Client: My target is a LuxR-family regulatory protein from Haloarchaeobius, possibly just one domain of it. The starting binder is a nanobody. What is the target, and where does the binder sit?

Target sequence: MPATTPFSASRVADVACDRGVDSDRLADALATIHADLAEGGDAVKRHYDDEYDQPWHATEDGLATVLFIGTDVWTQLGERLDLPAELRDAAMAVHAAFARDVMDESVPGSEPLVLPSSRVASLVRAGLSLRQAQVQVLRNEGRSQRAIADALGLDVGTVKTHAYRIDRKVDEARALLAAVDDGED

Starting nanobody sequence: QVQLQESGGGLVQAGGSLRLSCAASGRTNRISNMGWFRQAPGKEREFVAAINWIFGLTNYADSVKGRFTISRDNAKNTVYLQMNSLKPEDTAVYYCAASDSLDPDAEYDYWGQGTQVTVSS

Predicted structure:
């Protein structure tokens, strides 16, 4: 299954090798962290719009955001998700390497965290899977199914399947709304 | 699986201050939101303040903004509500609540038994 995180397979393998952890376990830990953070709804957007005074970065594809957080937050995420310390620390190293590639700035005493963008998180809160939310964000930008497939590392047939499932969920939501509104007359 | 215990309520004169505490115990590793709600006699329970420590977010009801401050002590799994410039309208039973969700707007699953705050004229 292609990863739902922005991290390349080669980056994950390199960090796993450097830190002596199993590459598949690290990939699974990274995916677990990313999916959990997607459940935060629009909290990331509110944090950034209203109160955050540190550097941040939206990735070019609009699917992820890089934030700087305290080391205790990484410890809490690891405990929350029951991650062994070695996998948590390897995941932190993957996030740090990604942040170095996309940002000119760092925050001393803090660690980067790469999480789903607020647009992705909002769609997950509305009932889409993480992968469906990513597909839908790119559709909303007007990208072709081929361009979406290339951006996500998927084949076009898989993107078509996600698009059909998204459209079906939207149709079901419209039908539910119509049924509820008819009862309110 | 999670128990919440409030303390620090009491009687205070208008303009005074009070500090509420809420200690969480049990299986607390998944808790990422804690907050305070209040219920005055004859009224519905209303939101007061909440804190989410994964994203460092605090939220306040408009009626308490600038007067109340929510904070957390991770070493003790305790959340505090510092209430300043108290008014008779703040008289209520104050309830602590907690949630497993990372979303600070999510519904709260765990509730304390409440502590009475009475603000006299």

Consultant: LuxR-family proteins are typically DNA-binding regulators of transcription. The modelled site is mostly helical. Nonpolar residues L37, A43, V44 and L77 lie among acidic D36, E39 and E51 and basic R46, R80 and R125, with H47, Y48 and Y52 adding aromatic surface. All of this, structures and outcomes alike, is computed rather than measured: a model judges the interface, and no binding has been tested. Residues are numbered sequentially along each chain, so antibody numbering schemes don't apply.

Client: What holds the starting nanobody there?

Consultant: In the model, all three CDRs do. In CDR1, N29 and R30 hydrogen-bond with the target around E79 and R80. In CDR2, I54 packs against Q76 and L77, F55 against L37 and V44, and L57 against A43 and H47. In CDR3, L102 covers D36, L37 and R80, while D103 and D105 form salt bridges with the target's R125 and R46.

Client: Take T58L in CDR2 together with L102I in CDR3. Is binding impaired by that mutant?

Consultant: Not at all; it is predicted to be enhanced, so both changes carry forward into the current lead. Position 58 has no steady target contact before or after. I102 keeps its packing on the target's R80 but loses D36 and L37. Nearby, D103 now packs on G40 and is no longer close to the target's D42; easing that acid-acid repulsion may help. The two changes can't be credited separately.

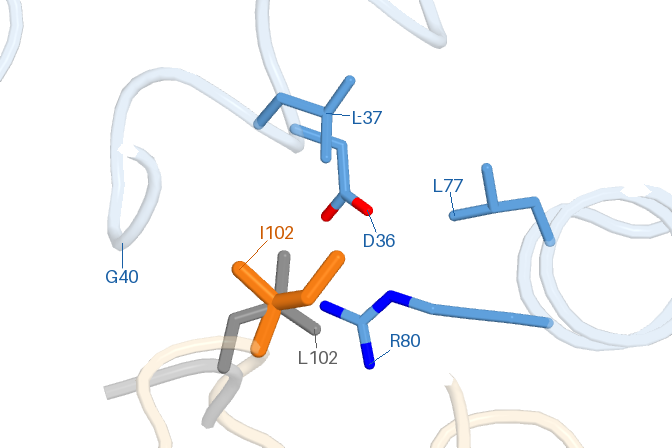
Close-up of L102I, with the old side chain in gray, the new one in orange and the target's D36, L37, G40, L77 and R80 in blue. Only one of the repeated predictions is pictured each time, with dashes for its possible hydrogen bonds; the text follows the consensus of the predictions, so the two can differ.

Client: Next, N29A in CDR1 with L58Y in CDR2. Could this mutant weaken the interaction with the target?

Consultant: Unlikely; predicted binding stays about the same, and the lead is unchanged. N29's side chain hydrogen-bonds to the backbone of the target's R80, and A29 can only graze E79 and R80. Y58 still finds no steady contact. The lost hydrogen bond seems to matter little here, though one change could be masking the other.

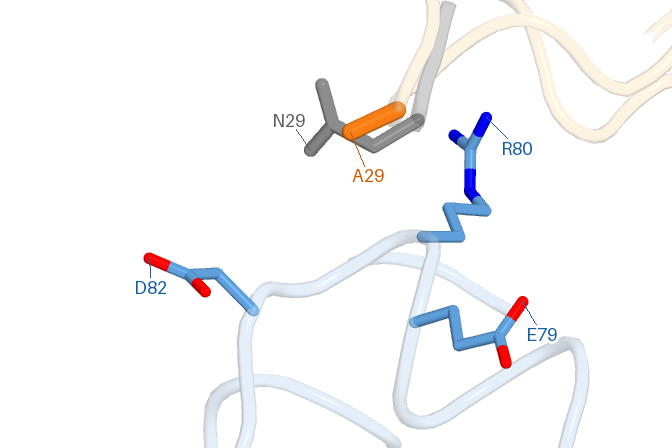
Close-up of N29A beside the target's E79, R80 and D82.

Client: I only have budget for variants that improve binding. Does N29A alone qualify?

Consultant: It doesn't; predicted binding is flat, so N29 stays in the lead. The same hydrogen bond to R80's backbone goes, leaving a faint touch from alanine. With no second change to hide behind, this suggests that the polar side chain adds little, and that L58Y made no notable difference either.

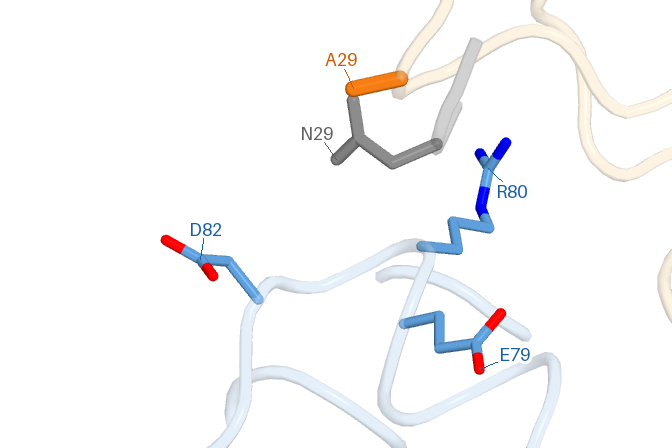
Close-up of N29A on its own, with the target's E79, R80 and D82.

Client: What does S32W in CDR1 combined with D103S in CDR3 do to binding?

Consultant: It weakens binding greatly, by prediction, and neither change is kept. In the lead, S32 hydrogen-bonds to the target's R80, and D103 packs on G40 and forms a salt bridge with R125. The model can't place W32 or S103 reliably. Serine has no charge with which to answer R125, and tryptophan is far bulkier than serine; either could contribute, and this mutant doesn't separate them.

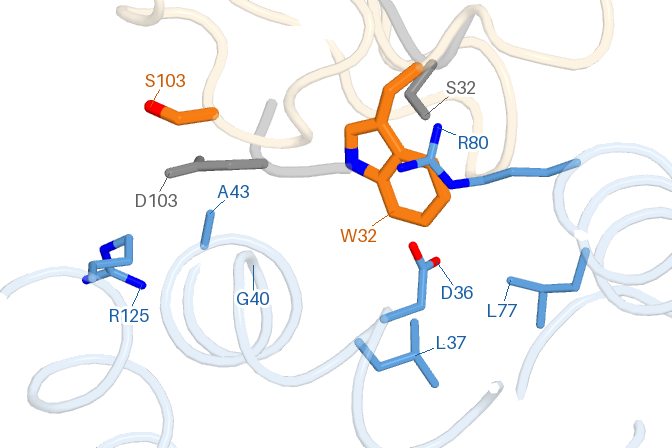
Close-up of S32W and D103S, with target residues including D36, L37, G40, R80 and R125.

Client: Good or bad for binding: L57F with L58F, neighbours in CDR2?

Consultant: Good, according to the prediction, and both phenylalanines join the lead. L57 packs on the target's H47, Y48 and Y52; F57 packs on H47, Y48 and E51. F58 just brushes E51, where L58 had no steady contact. An aromatic ring probably suits the aromatic surface of H47 and Y48, but the gain belongs to the pair.

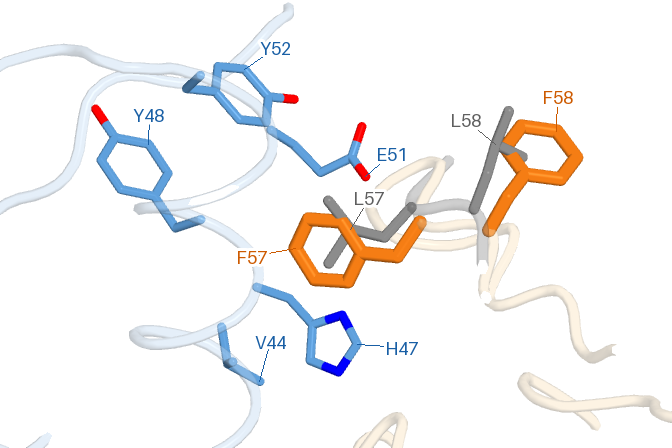
Close-up of L57F and L58F near the target's V44, H47, Y48, E51 and Y52.

Client: Should I prioritize S32A, in CDR1, when choosing which binders to make?

Consultant: No particular reason to; predicted binding is essentially unchanged, and S32 stays. The serine's hydrogen bond to the target's R80 disappears, and alanine makes only slight contact there. I102 also loses its packing on D36. That hydrogen bond appears dispensable, at least when a small residue takes its place.

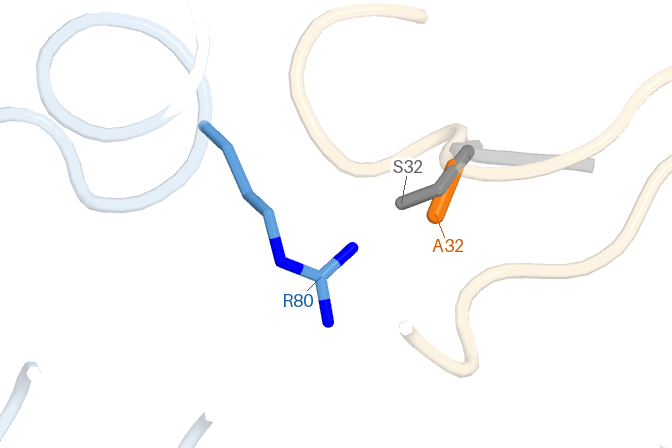
Close-up of S32A beside the target's R80.

Client: Is binding impaired by I54K in CDR2?

Consultant: Yes, severely, in the model's view, so I54 remains. It packs on the target's Q76, L77 and R80, and the replacement lysine has no dependable modelled position. Lysine's positive charge is likely a poor match for nonpolar L77 and for R80, which is positive too.

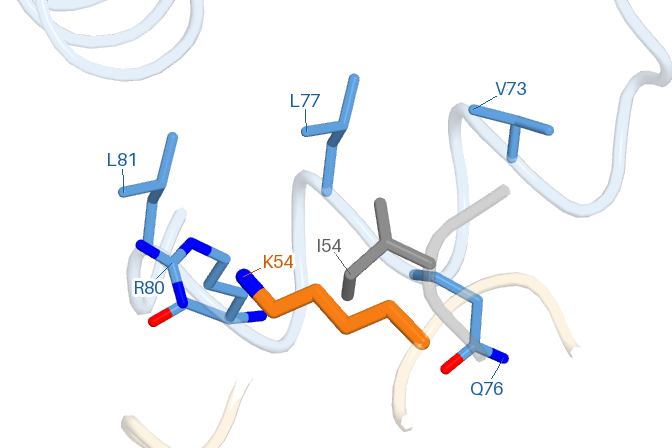
Close-up of I54K laid onto the earlier design's pose, with the target's V73, Q76, L77, R80 and L81.

Client: Could W53L in CDR2 plus D105G in CDR3 weaken the interaction?

Consultant: Yes, it likely weakens it; predicted binding drops, and the lead keeps W53 and D105. Position 53 barely meets the target's Q76 with either residue. D105, by contrast, packs on A43, forms a salt bridge with R46 and hydrogen-bonds to H47, and G105 has no steady contact. I102's packing on D36, L37 and R80 goes as well. Losing the acid opposite R46 is the likelier cause, though two changes came together.

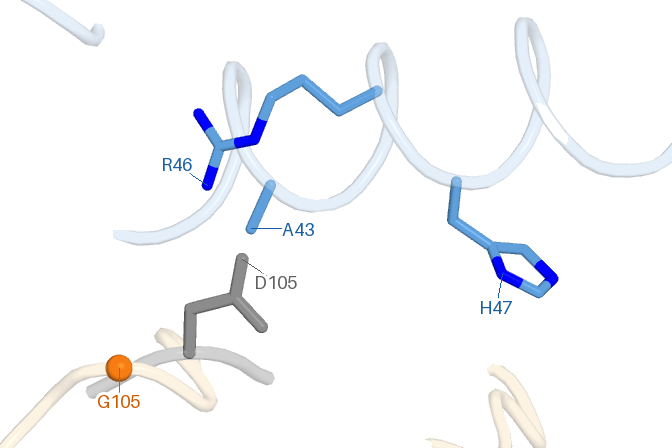
Close-up of D105G, with the target's A43, R46 and H47.

Client: Again, I can only fund improvements. Does S32W with F57L qualify?

Consultant: It doesn't; binding is predicted to fall sharply, and neither change is adopted. S32's hydrogen bond to the target's R80 and F57's packing on H47, Y48 and E51 are both replaced by side chains the model can't place with confidence. S32W has now appeared in two heavily weakened mutants, so its bulk is suspect, but it hasn't been tested alone.

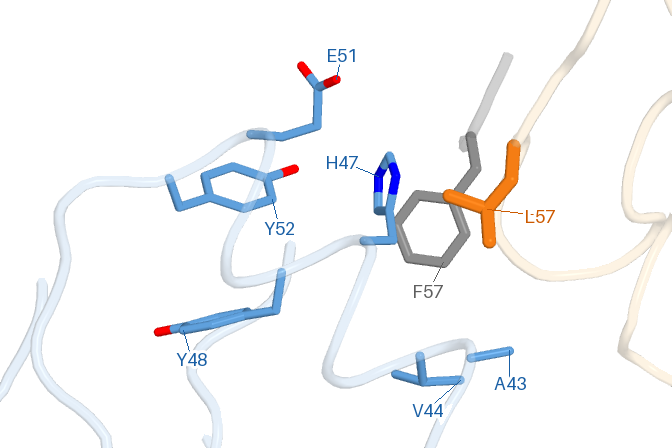
Close-up of F57L near the target's A43, V44, H47, Y48, E51 and Y52.

Client: What does W53L do to binding by itself?

Consultant: It strengthens binding, by prediction, and L53 enters the lead. Its own contact hardly changes: both side chains only skim the target's Q76. The visible gain is at F58, whose backbone now hydrogen-bonds to E51. The smaller leucine may let the loop settle better, but the contacts don't prove it. This result also points to D105G as the source of the earlier loss.

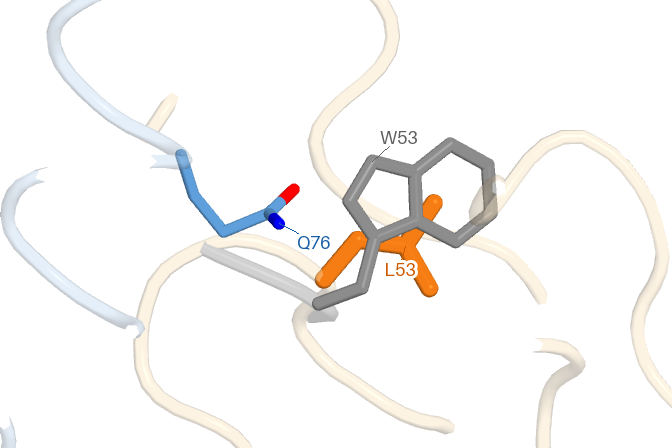
Close-up of W53L beside the target's Q76.

Client: Good or bad for binding: P104M in CDR3?

Consultant: Bad; the prediction is weaker binding, so P104 stays. The proline packs on the target's A43, V44 and H47, and M104 keeps only H47. D103 also loses its salt bridge with R125 and its packing on G40. Methionine's longer, more flexible side chain seems a poorer fit, and the disturbance reaches its neighbour.

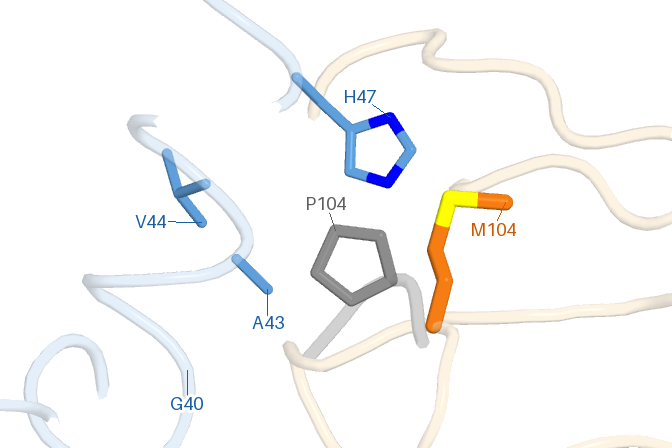
Close-up of P104M with the target's G40, A43, V44 and H47.

Client: Should I prioritize F57I with P104I, spanning CDR2 and CDR3?

Consultant: No, deprioritize it; predicted binding falls, and the lead is unchanged. F57 packs on the target's V44, H47, Y48, E51 and Y52, but I57 reaches only H47. P104's packing on A43, V44 and H47 shrinks to A43. D105's hydrogen bond to H47 is lost too. Isoleucine lacks the aromatic ring that probably serves position 57, though the two changes share the blame.

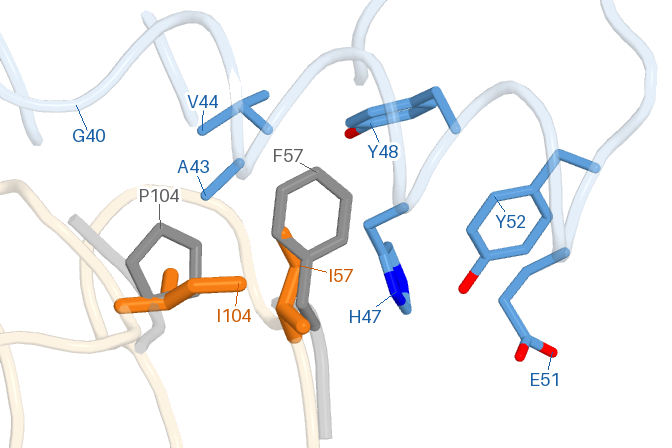
Close-up of F57I and P104I near target residues including A43, V44, H47, Y48 and E51.

Client: Is binding impaired by L53F in CDR2 with I102L in CDR3?

Consultant: Yes, strongly, as predicted, so L53 and I102 stay. F53 merely touches the target's Q76, as L53 does. I102 packs on D36, E39 and R80; L102 packs on D36, L37 and R80. The direct contacts therefore look similar, and even new polar ones appear in CDR1. The losses lie elsewhere: F55 leaves L37, and F57 and F58 both lose their contacts with E51. The contacts don't say which change is responsible.

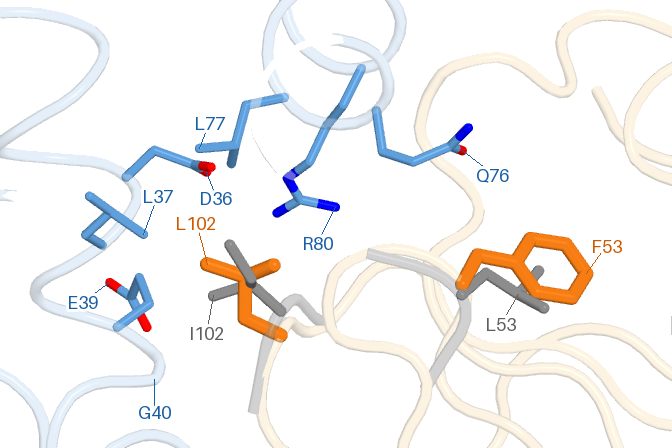
Close-up of L53F and I102L, with target residues including D36, L37, E39, Q76 and R80.

Client: Could D100K, in CDR3, weaken the interaction with the target?

Consultant: Yes, by a wide margin in the prediction, and D100 is retained. Residue 100 uses its backbone to hydrogen-bond to the target's R80, and K100 still does so. What disappears is R30's salt bridge with D36 and part of F57's packing, on E51 and Y52. Reversing the charge may disturb the interface indirectly, but the contacts don't fully explain so large a drop.

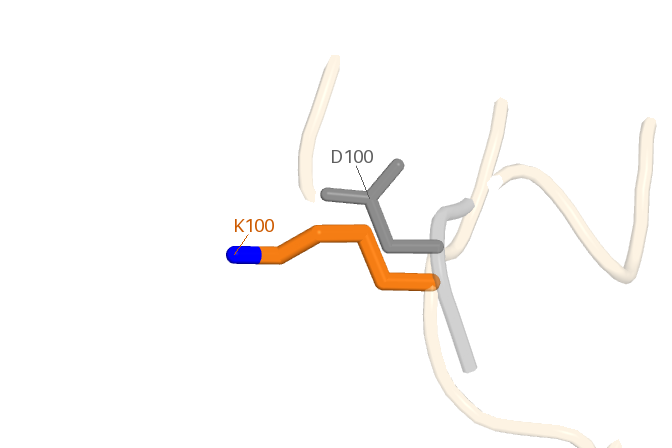
Close-up of D100K, where no target residue is close enough to be drawn.

Client: Would I54N with F57R, both in CDR2, earn a place in my improvements-only budget?

Consultant: It wouldn't; predicted binding goes down steeply, and both original residues stay. I54 packs on the target's Q76, L77 and R80, and F57 on V44, H47, Y48, E51 and Y52. Neither replacement gets a trustworthy position. Putting polar or charged groups in place of two nonpolar side chains probably costs that packing, but the shares can't be divided.

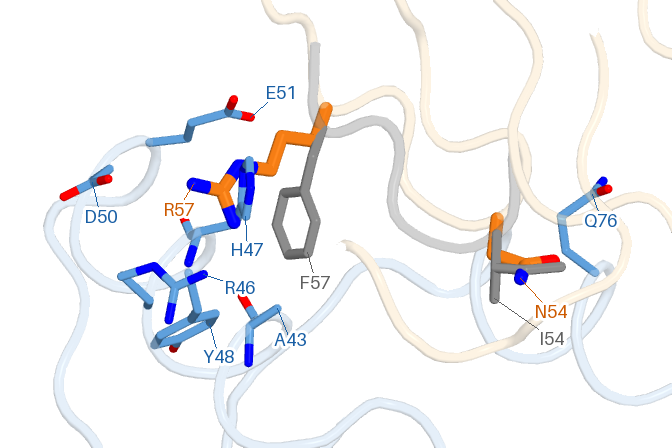
Close-up of I54N and F57R laid onto the earlier design's pose, with target residues including H47, Y48, E51 and Q76.

Client: What does I102F in CDR3 do to binding?

Consultant: It weakens binding heavily, according to the model, so I102 holds its place. F102 actually touches more: D36, L37, G40 and R80 on the target, against D36, E39 and R80 for isoleucine. Yet F57 loses E51, F58 loses its backbone hydrogen bond there, and D103 leaves G40. The larger ring may crowd its surroundings.

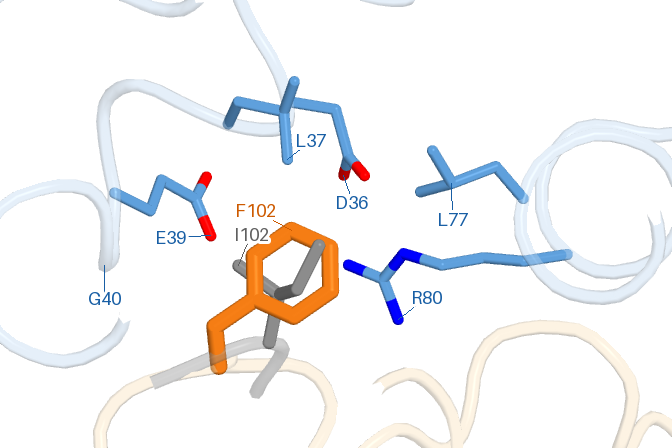
Close-up of I102F with the target's D36, L37, E39, G40, L77 and R80.

Client: Good or bad for binding: S101G in CDR3?

Consultant: Bad; a drop is predicted, and S101 stays. The serine makes light contact with the target's E39 and R80, and glycine keeps only the touch on R80. F58's backbone hydrogen bond to E51 and D105's packing on A43 also go. Losing a small side chain doesn't obviously account for those distant effects.

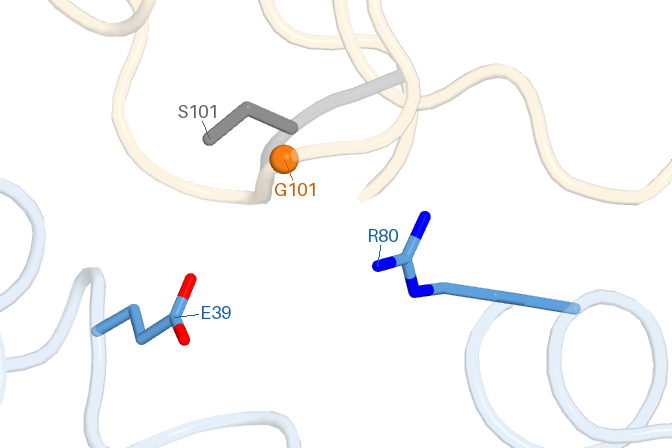
Close-up of S101G beside the target's E39 and R80.

Client: Which design comes out best overall?

Consultant: The lead carrying W53L, L57F, T58F and L102I. It is predicted to be far better than the start, though its modelled interface is only moderately confident.

Final nanobody sequence: QVQLQESGGGLVQAGGSLRLSCAASGRTNRISNMGWFRQAPGKEREFVAAINLIFGFFNYADSVKGRFTISRDNAKNTVYLQMNSLKPEDTAVYYCAASDSIDPDAEYDYWGQGTQVTVSS

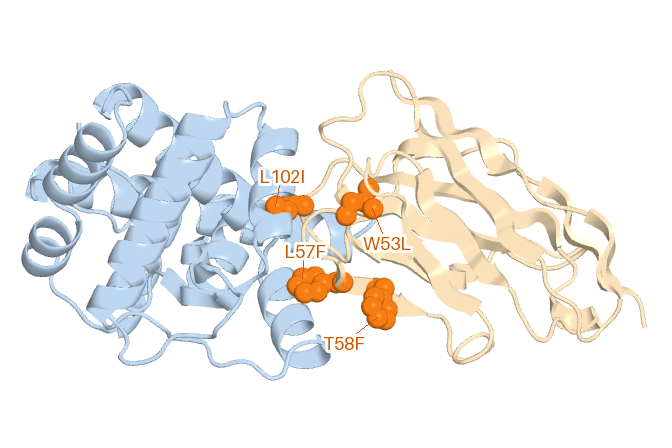
The whole final complex, with the target in pale blue, the binder in pale orange and the side chains that differ from the start as orange spheres.

Client: So what does this target want from a binder?

Consultant: The predictions favor nonpolar side chains in CDR2: isoleucine at 54 against the target's L77, and an aromatic at 57 against H47 and Y48. F55, never varied, packs on L37 and V44. At 53, leucine is favored over tryptophan. In CDR3, they favor isoleucine at 102, proline at 104, and acids at 103 and 105 facing R125 and R46; the case for D103 is less certain, because D103S came with S32W. D100 and S101 are also best kept, for reasons the contacts leave partly open.

N29 and S32 tolerate alanine, so their hydrogen bonds look optional. Avoid lysine at 54, and be wary of other polar residues there, of arginine at 57, of tryptophan at 32 and of a larger ring at 102. More contacts alone don't make a better predicted binder: F102 gains some and still falls well behind.